Recognition of an acidic helical surface by a nanobody

A protein surface rich in carboxylates poses a problem of exchange: its charged groups are well hydrated, and a partner that covers them must make up for the water it displaces. Here that surface lies on the helices of a saposin B-type domain-containing protein from Aspergillaceae, and the binder is a 124-residue nanobody (VHH). All structures and binding outcomes are computed, not measured.

Target: MKLTLLTMLSALSVTWAIPFTSGADNVLARRDAECDFCKDVNGRMIQEIGNFRTEEKIVSTLENICSLYKRSEQSKCDNFIEKNANELIHILVEESDPSAACTLLGSCV

Starting binder: QVQLVESGGGLVQAGGSLRLSCAASGRTFSRYNMGWFRQAPGKEREFVAAIGRFGRNTYYADSVKGRFTISRDNAKNTVYLQMNSLKPEDTAVYYCAAVRKFSEYLTEEDYDYWGQGTQVTVSS

Backbone model:
């Protein structure tokens, strides 16, 4: 029950959300810059989380992640986290590829 | 960028309770991890409690564990310190502070913004 539910729901739910919420944004040239930043943040998150993919570890990593950026980039990181933290807590429990995480968030194609 | 103002201090008898509040001004309170420190006369400022920006992770000094509870309400831009079972040795000026980092090992030098403090006096 638990394994079957996990595999089917994760794949289907993510696919449905992305096409409807980001269609116009996915074709814009500015989406490339947003996608690149999303992948940079998620790459750092995944590296800091390591092999322990619990909500507790993800939350503690989110508490520190923007402090790893230069001061000139911290507001950009803060805006990203403010928008995406709730979804990231759930996505990063399973997802270890920054590009896939960012597609699920709607920042990448 | 963040201005912090503590309130709720006062005179209370031993065994009593007080709730301190720290109101933050500025648009960015939810981006900061928060802490409480205190300074008794003639002593160095010491750590009391800390809470992460999402309100989930907390740390306490051993001297206050089980008696004090830190919490926050990001919608109200406020952090709280509920102080129960107060003792005369809890007498101090209590300071609210804000920082970007969060770990068990942060010292007062790590904190970026500080309030002006509120006096707590516990009489026997």
């Amino acid at each position: 029950m638990k394994l079957t539910l996990l595999t089917m729901l994760s794949a289907l739910s993510v696919t449905w959300a992305i096409p409807f919420t980001s269609g116009a944004d996915n074709v814009l040239a500015r989406r490339d810059a947003e996608c690149d930043f999303c992948k940079d943040v998620n790459g750092r998150m995944i590296q800091e989380i390591g092999n322990f993919r619990t909500e507790e570890k993800i939350v503690s990593t989110l508490e520190n992640i923007c402090s790893l950026y230069k001061r000139s980039e911290q507001s950009k990181c803060d805006n990203f986290i403010e928008k995406n933290a709730n979804e990231l807590i759930h996505i990063l429990v399973e997802e270890s590829d920054p590009s896939a995480a960012c597609t699920l968030l709607g920042s990448c194609v | 960028q963040v201005q912090l103002v503590e309130s709720g201090g006062g005179l209370v008898q031993a065994g009593g309770s007080l709730r301190l509040s720290c109101a933050a001004s500025g648009r960015t309170f939810s981006r900061y991890n928060m802490g409480w420190f205190r300074q008794a006369p003639g002593k160095e400022r010491e750590f009391v409690a800390a809470i992460g920006r999402f309100g989930r992770n907390t740390y306490y000094a051993d001297s206050v564990k089980g008696r004090f509870t830190i919490s926050r309400d990001n919608a109200k831009n406020t952090v709280y310190l509920q102080m129960n079972s107060l003792k005369p040795e809890d007498t101090a000026v209590y300071y609210c502070a804000a920082v970007r980092k969060f770990s068990e090992y942060l010292t007062e030098e790590d904190y970026d913004y500080w309030g002006q403090g509120t006096q707590v006096t516990v009489s026997s």

Numbering is sequential along each chain and follows no antibody scheme. At the start, all three binding loops (CDRs) reach the target. Binder Arg31, Arg53 and Arg100 form salt bridges with target Asp78, while binder Asn33, Arg53, Phe54, Asn57 and Phe102 gather around target Glu63. Each design is made from, and compared with, the best so far, called the reference.

1. Mutant R53N/F54Y has diminished predicted binding. In the reference, CDR2 Arg53 lies against target Glu63 and pairs with Asp78, while binder Phe54 rests on target Leu62, Glu63 and Ala85. Removing a charge or bringing a hydroxyl to a partly nonpolar patch could each be costly, but the mutant cannot be placed reliably, and the two effects are not separable.

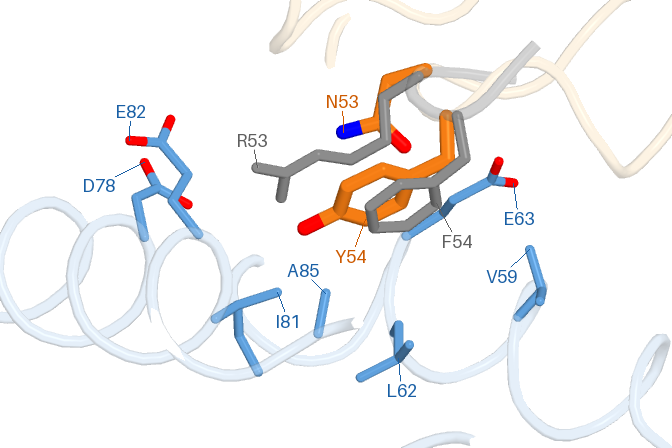
Mutations F54Y and R53N, with old side chains gray, new ones orange and target residues, including Leu62, Glu63 and Asp78, blue. Dashes in these pictures mark polar contacts in a single prediction; a bond that most other predictions lack is treated as absent in the text.

2. Should R31G and F102P be adopted, the target is expected to be held more weakly. CDR1 Arg31 pairs with target Asp78 and Glu82 and hydrogen-bonds to Asn79. CDR3 Phe102 covers target Glu63 and bonds through its own backbone to target Asn64. Glycine has no side chain and proline no backbone NH, so either may be at fault; the modelled complex is too uncertain to tell.

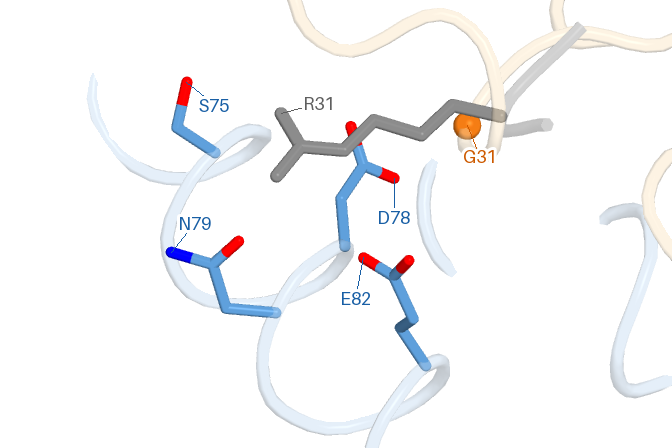
Mutation R31G beside target Asp78, Asn79 and Glu82.

3. R31Y may render the binder less potent than the reference, according to the prediction. This mutation isolates position 31, although it yields no dependable binding geometry. Tyrosine cannot reproduce the salt bridges to target Asp78 and Glu82, and its rigid ring may hold the hydroxyl out of position for a substitute hydrogen bond.

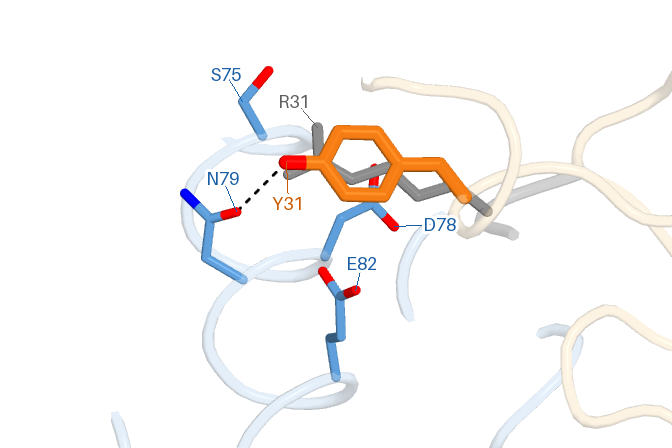
Mutation R31Y with target Ser75, Asp78, Asn79 and Glu82.

4. For mutant G52L/N57R/F102I, computed binding is diminished. Binder Gly52 only grazes target Glu63, whereas binder Asn57 hydrogen-bonds to it and Phe102 lies against it. The new contacts are unresolved. Larger CDR2 side chains may crowd the glutamate despite the added positive charge, though loss of the CDR3 ring could also contribute.

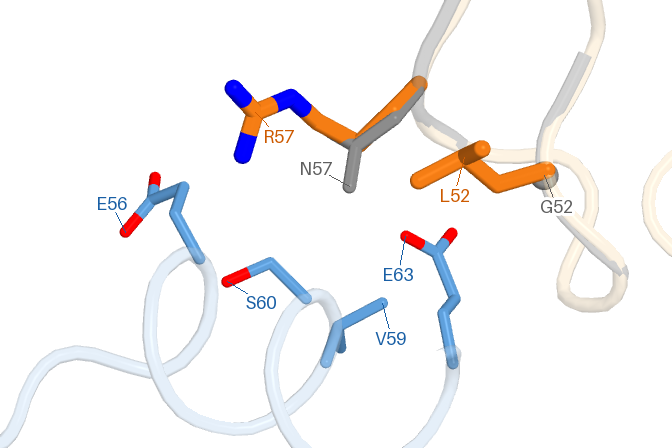
Mutations N57R and G52L, overlaid on the reference pose, near target Val59, Ser60 and Glu63.

5. Should R31S and F102L be adopted, the target is predicted to be held about equally tightly. Binder Ser31 gives up arginine's salt bridges and its bond to target Asn79, but touches and hydrogen-bonds to target Asp78. Binder Leu102 loses the packing against target Glu63 and keeps the backbone bond to Asn64. A small hydrogen-bond donor thus seems tolerable at 31, at least in this pair. The starting design remains the reference.

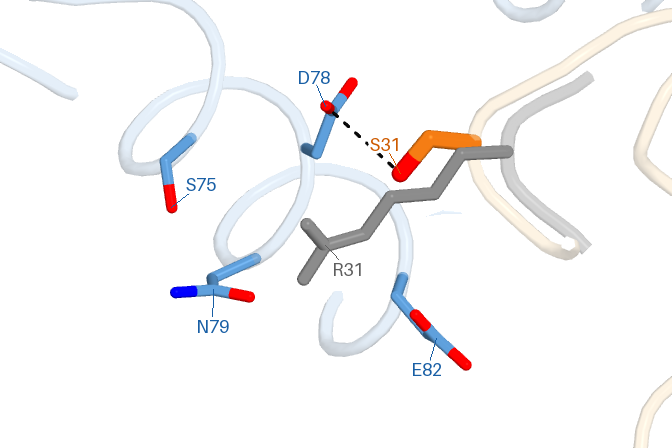
Mutation R31S near target Asp78, Asn79 and Glu82.

6. N33E is predicted to make the binder less potent than the reference. CDR1 Asn33 hydrogen-bonds to the backbone of target Glu63. No trustworthy arrangement emerges for the mutant, but a reasonable inference is that a new carboxylate is repelled so close to a target glutamate.

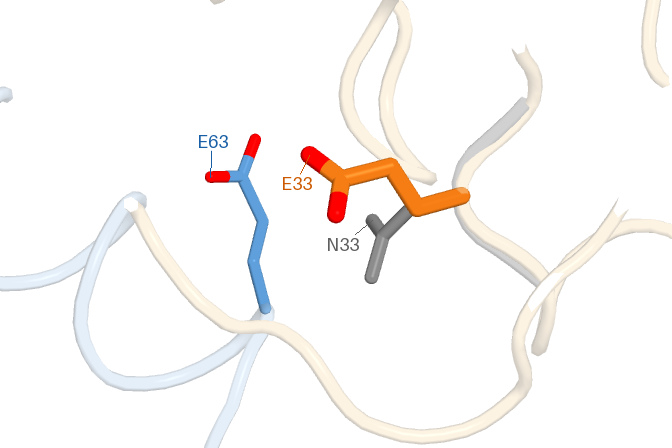
Mutation N33E, superimposed on the reference pose, beside target Glu63.

7. Mutant S30N/R100E shows diminished binding in the model. Binder Ser30 has only marginal contact with target Glu82, whereas CDR3 Arg100 forms a salt bridge with target Asp78. Charge reversal is the likelier cause, since it turns attraction into repulsion, but it is not tested alone and the mutant's placement is uncertain.

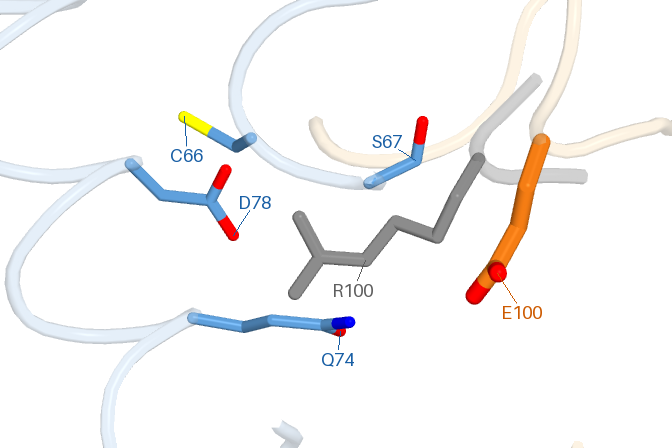
Mutation R100E with target Ser67, Gln74 and Asp78.

8. Should R31I, R56I and K101N be adopted, a weaker hold on the target is expected. Three positive charges disappear from the binder: Arg31 pairs with target Asp78 and Glu82, Arg56 pairs with target Glu55 while leaning on Val59, and Lys101 brushes target Asn64 and Ser67. The model settles on no clear complex. Poorer charge complementarity is plausible, though no one mutation can be blamed.

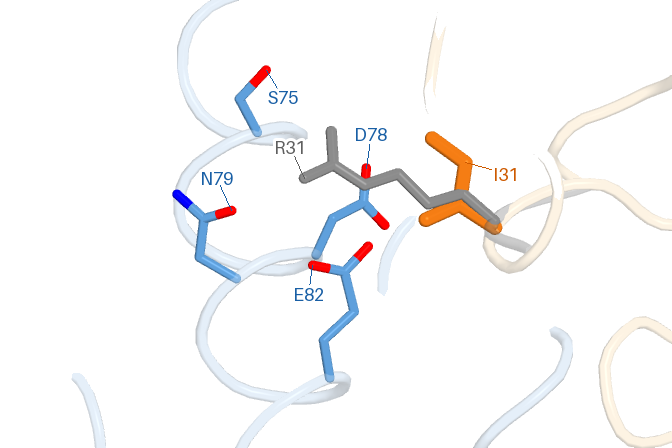
Mutation R31I, laid onto the reference pose, near target Asp78, Asn79 and Glu82.

9. G52N with R53K may leave the binder less potent, as modelled. Lysine retains the charge with which binder Arg53 meets target Asp78, but lacks the flat guanidinium group. Asparagine adds bulk where binder Gly52 skims target Glu63. Neither new residue can be located with confidence; conserving charge is evidently not enough in this pair.

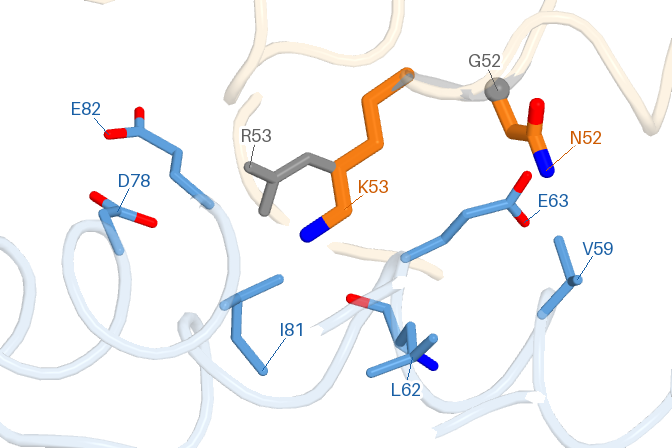
Mutations R53K and G52N, overlaid on the reference pose, with target Glu63, Asp78 and Glu82.

10. In mutant N33S, predicted binding is roughly preserved. Binder Ser33 makes no consistent contact, so the bond to the backbone of target Glu63 goes, and binder Asn57 also loses its hold on that glutamate. These contacts appear dispensable, which suggests that N33E suffers more from what it introduces than from what it removes. The reference is unchanged.

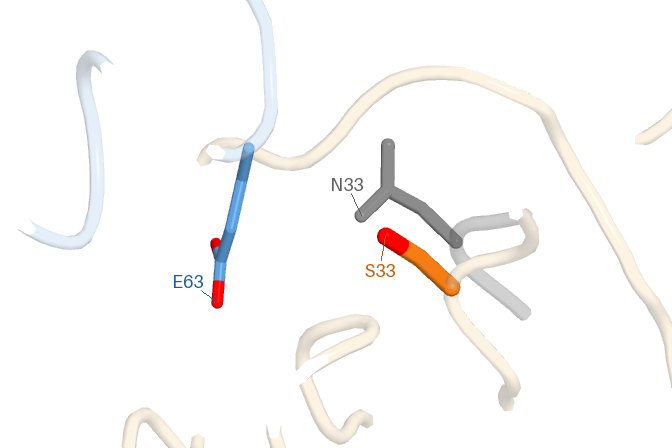
Mutation N33S beside target Glu63.

11. Should R56Y and F102L be adopted, the target is predicted to be held more tightly. Binder Tyr56 trades the salt bridge with target Glu55 for packing on Glu56 as well as Val59, and its backbone bonds to target Glu63. Binder Leu102 keeps only its backbone bond to target Asn64. Elsewhere, the binder's Phe54 backbone bonds to target Glu63, its Asn57 reaches target Ser60, and its Asp112 pairs with target Arg71, while its Asn33, Phe54 and Asn57 shed some earlier contacts. The gain may reflect this wider rearrangement. Both mutations enter the new reference.

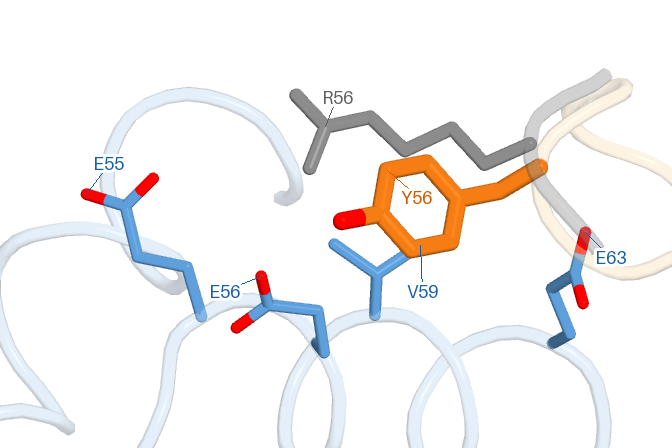
Mutation R56Y among target Glu55, Glu56, Val59 and Glu63.

12. R53F is computed to render the binder less potent than this reference. Binder Phe53 still lies against target Glu63 but cannot pair with Asp78, and the nanobody shifts. Binder Arg31 loses its packing on target Asp78 and its bond to Asn79, and binder Arg100 exchanges a bond to target Gln74 for a salt bridge with Glu82. A new bond from binder Asn57 to the target Ser60 backbone apparently does not make up the difference.

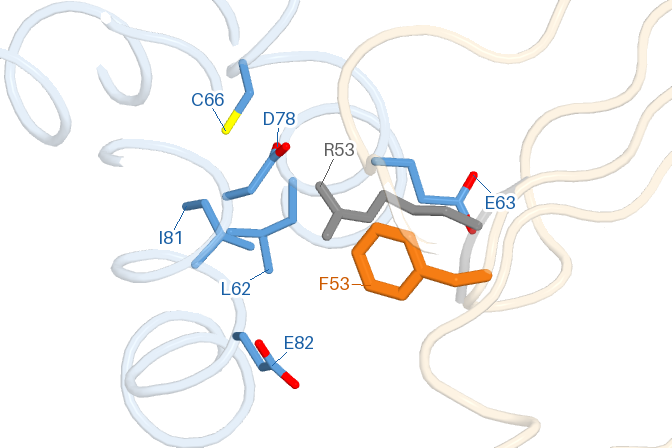
Mutation R53F with target Leu62, Glu63, Asp78 and Ile81.

13. Mutant Y56R/N57S/L102F has enhanced predicted binding and becomes the reference. Binder Arg56 again pairs with target Glu55, binder Ser57 hydrogen-bonds to target Glu63, and binder Phe102 covers target Glu63 and Asn64. Binder Asn33 regains its bond, while binder Asp112 parts from target Arg71. Two of the mutations are reversions, so N57S alone accounts for the advantage over the start. The shorter side chain perhaps fits more easily beside target Glu63.

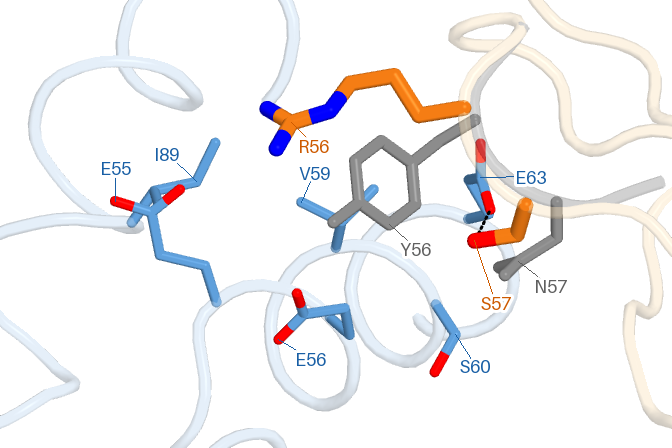
Mutations Y56R and N57S near target Glu55, Val59, Ser60 and Glu63.

14. Should R53F be adopted now, the target is expected to be held more tightly. Binder position 53 surrenders salt bridges to target Asp78 and Glu82, but the phenylalanine stays against target Glu63 and bonds to it through the binder backbone. Binder Phe54 gains contact with target Val59 and loses Ile81. The background differs from that of design 12 at positions 56, 57 and 102, and it apparently accommodates the ring without disturbing binder Arg31. The mutation is carried forward.

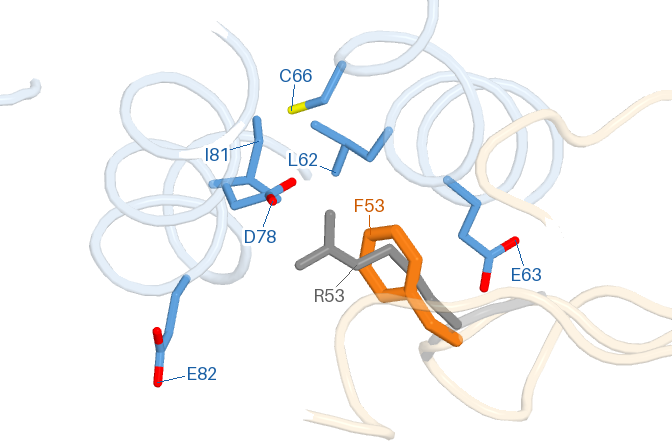
Mutation R53F beside target Glu63, Asp78, Ile81 and Glu82.

15. R56Y is predicted to render the binder far less potent than the reference. It removes the arginine that pairs with target Glu55 and rests on Val59, and no credible binding mode remains. Tyrosine is accepted in design 11, alongside binder Arg53, Asn57 and Leu102. One possible explanation is that CDR2, having given up Arg53, cannot spare its remaining salt bridge.

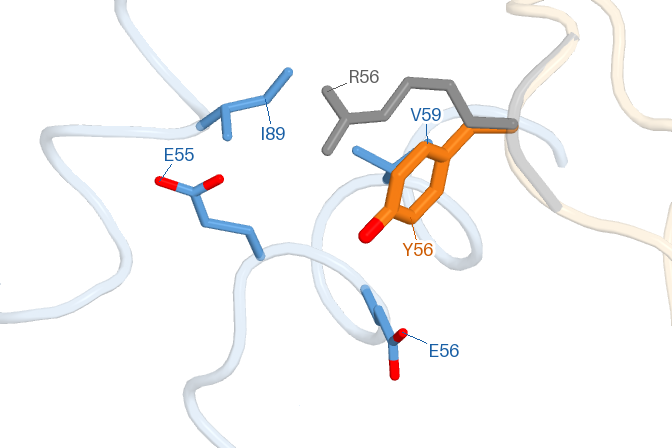
Mutation R56Y with target Glu55, Glu56, Val59 and Ile89.

16. In mutant F102M, computed binding is diminished. Binder Met102 retains the packing on target Glu63 and Asn64 and the backbone bond to Asn64, but loses phenylalanine's contact with target Ser60. In this background a broad, rigid ring probably covers the helix better than a flexible chain does, and the reference keeps Phe102.

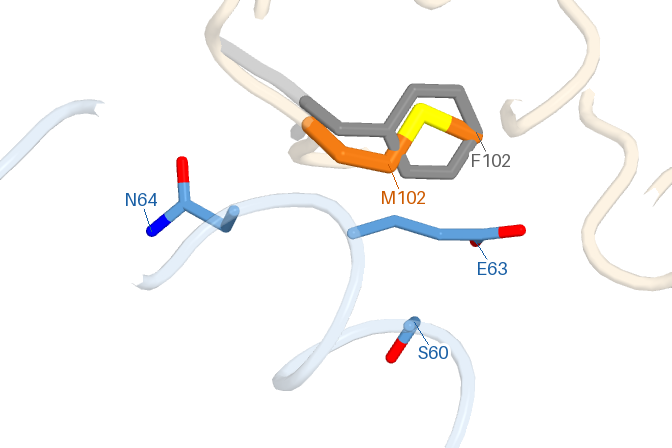
Mutation F102M against target Ser60, Glu63 and Asn64.

The best overall is design 14. It differs from the start only by R53F and N57S, yet is predicted to bind far better, with a confidently modelled interface.

Final binder: QVQLVESGGGLVQAGGSLRLSCAASGRTFSRYNMGWFRQAPGKEREFVAAIGFFGRSTYYADSVKGRFTISRDNAKNTVYLQMNSLKPEDTAVYYCAAVRKFSEYLTEEDYDYWGQGTQVTVSS

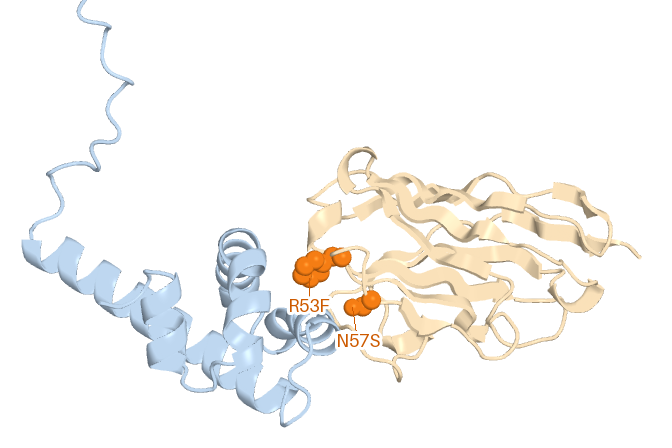
The whole final complex, with the target pale blue, the binder pale orange and the side chains changed by R53F and N57S as orange spheres.

The predictions favor a binder that covers the region around target Glu63 with aromatic rings and meets the flanking carboxylates with positive charge. Binder Phe53, Phe54 and Phe102 supply the rings, along with backbone hydrogen bonds to target Glu63 and Asn64, and a small hydroxyl side chain at binder position 57 bonds to the same glutamate. On one flank, binder Arg31 and Arg100 engage target Asp78, although serine at 31 is tolerated alongside F102L. On the other, binder Arg56 pairs with target Glu55.

They disfavor glutamate at binder position 33, tyrosine at 31 and, in the final setting, tyrosine at 56 or methionine at 102. An acid at 100 and added bulk at 52 are also suspect, though seen only in combinations. The preferences at 53 and 56 depend on the rest of the interface, so an exchange of arginine for an aromatic ring has to be judged in the background that will carry it.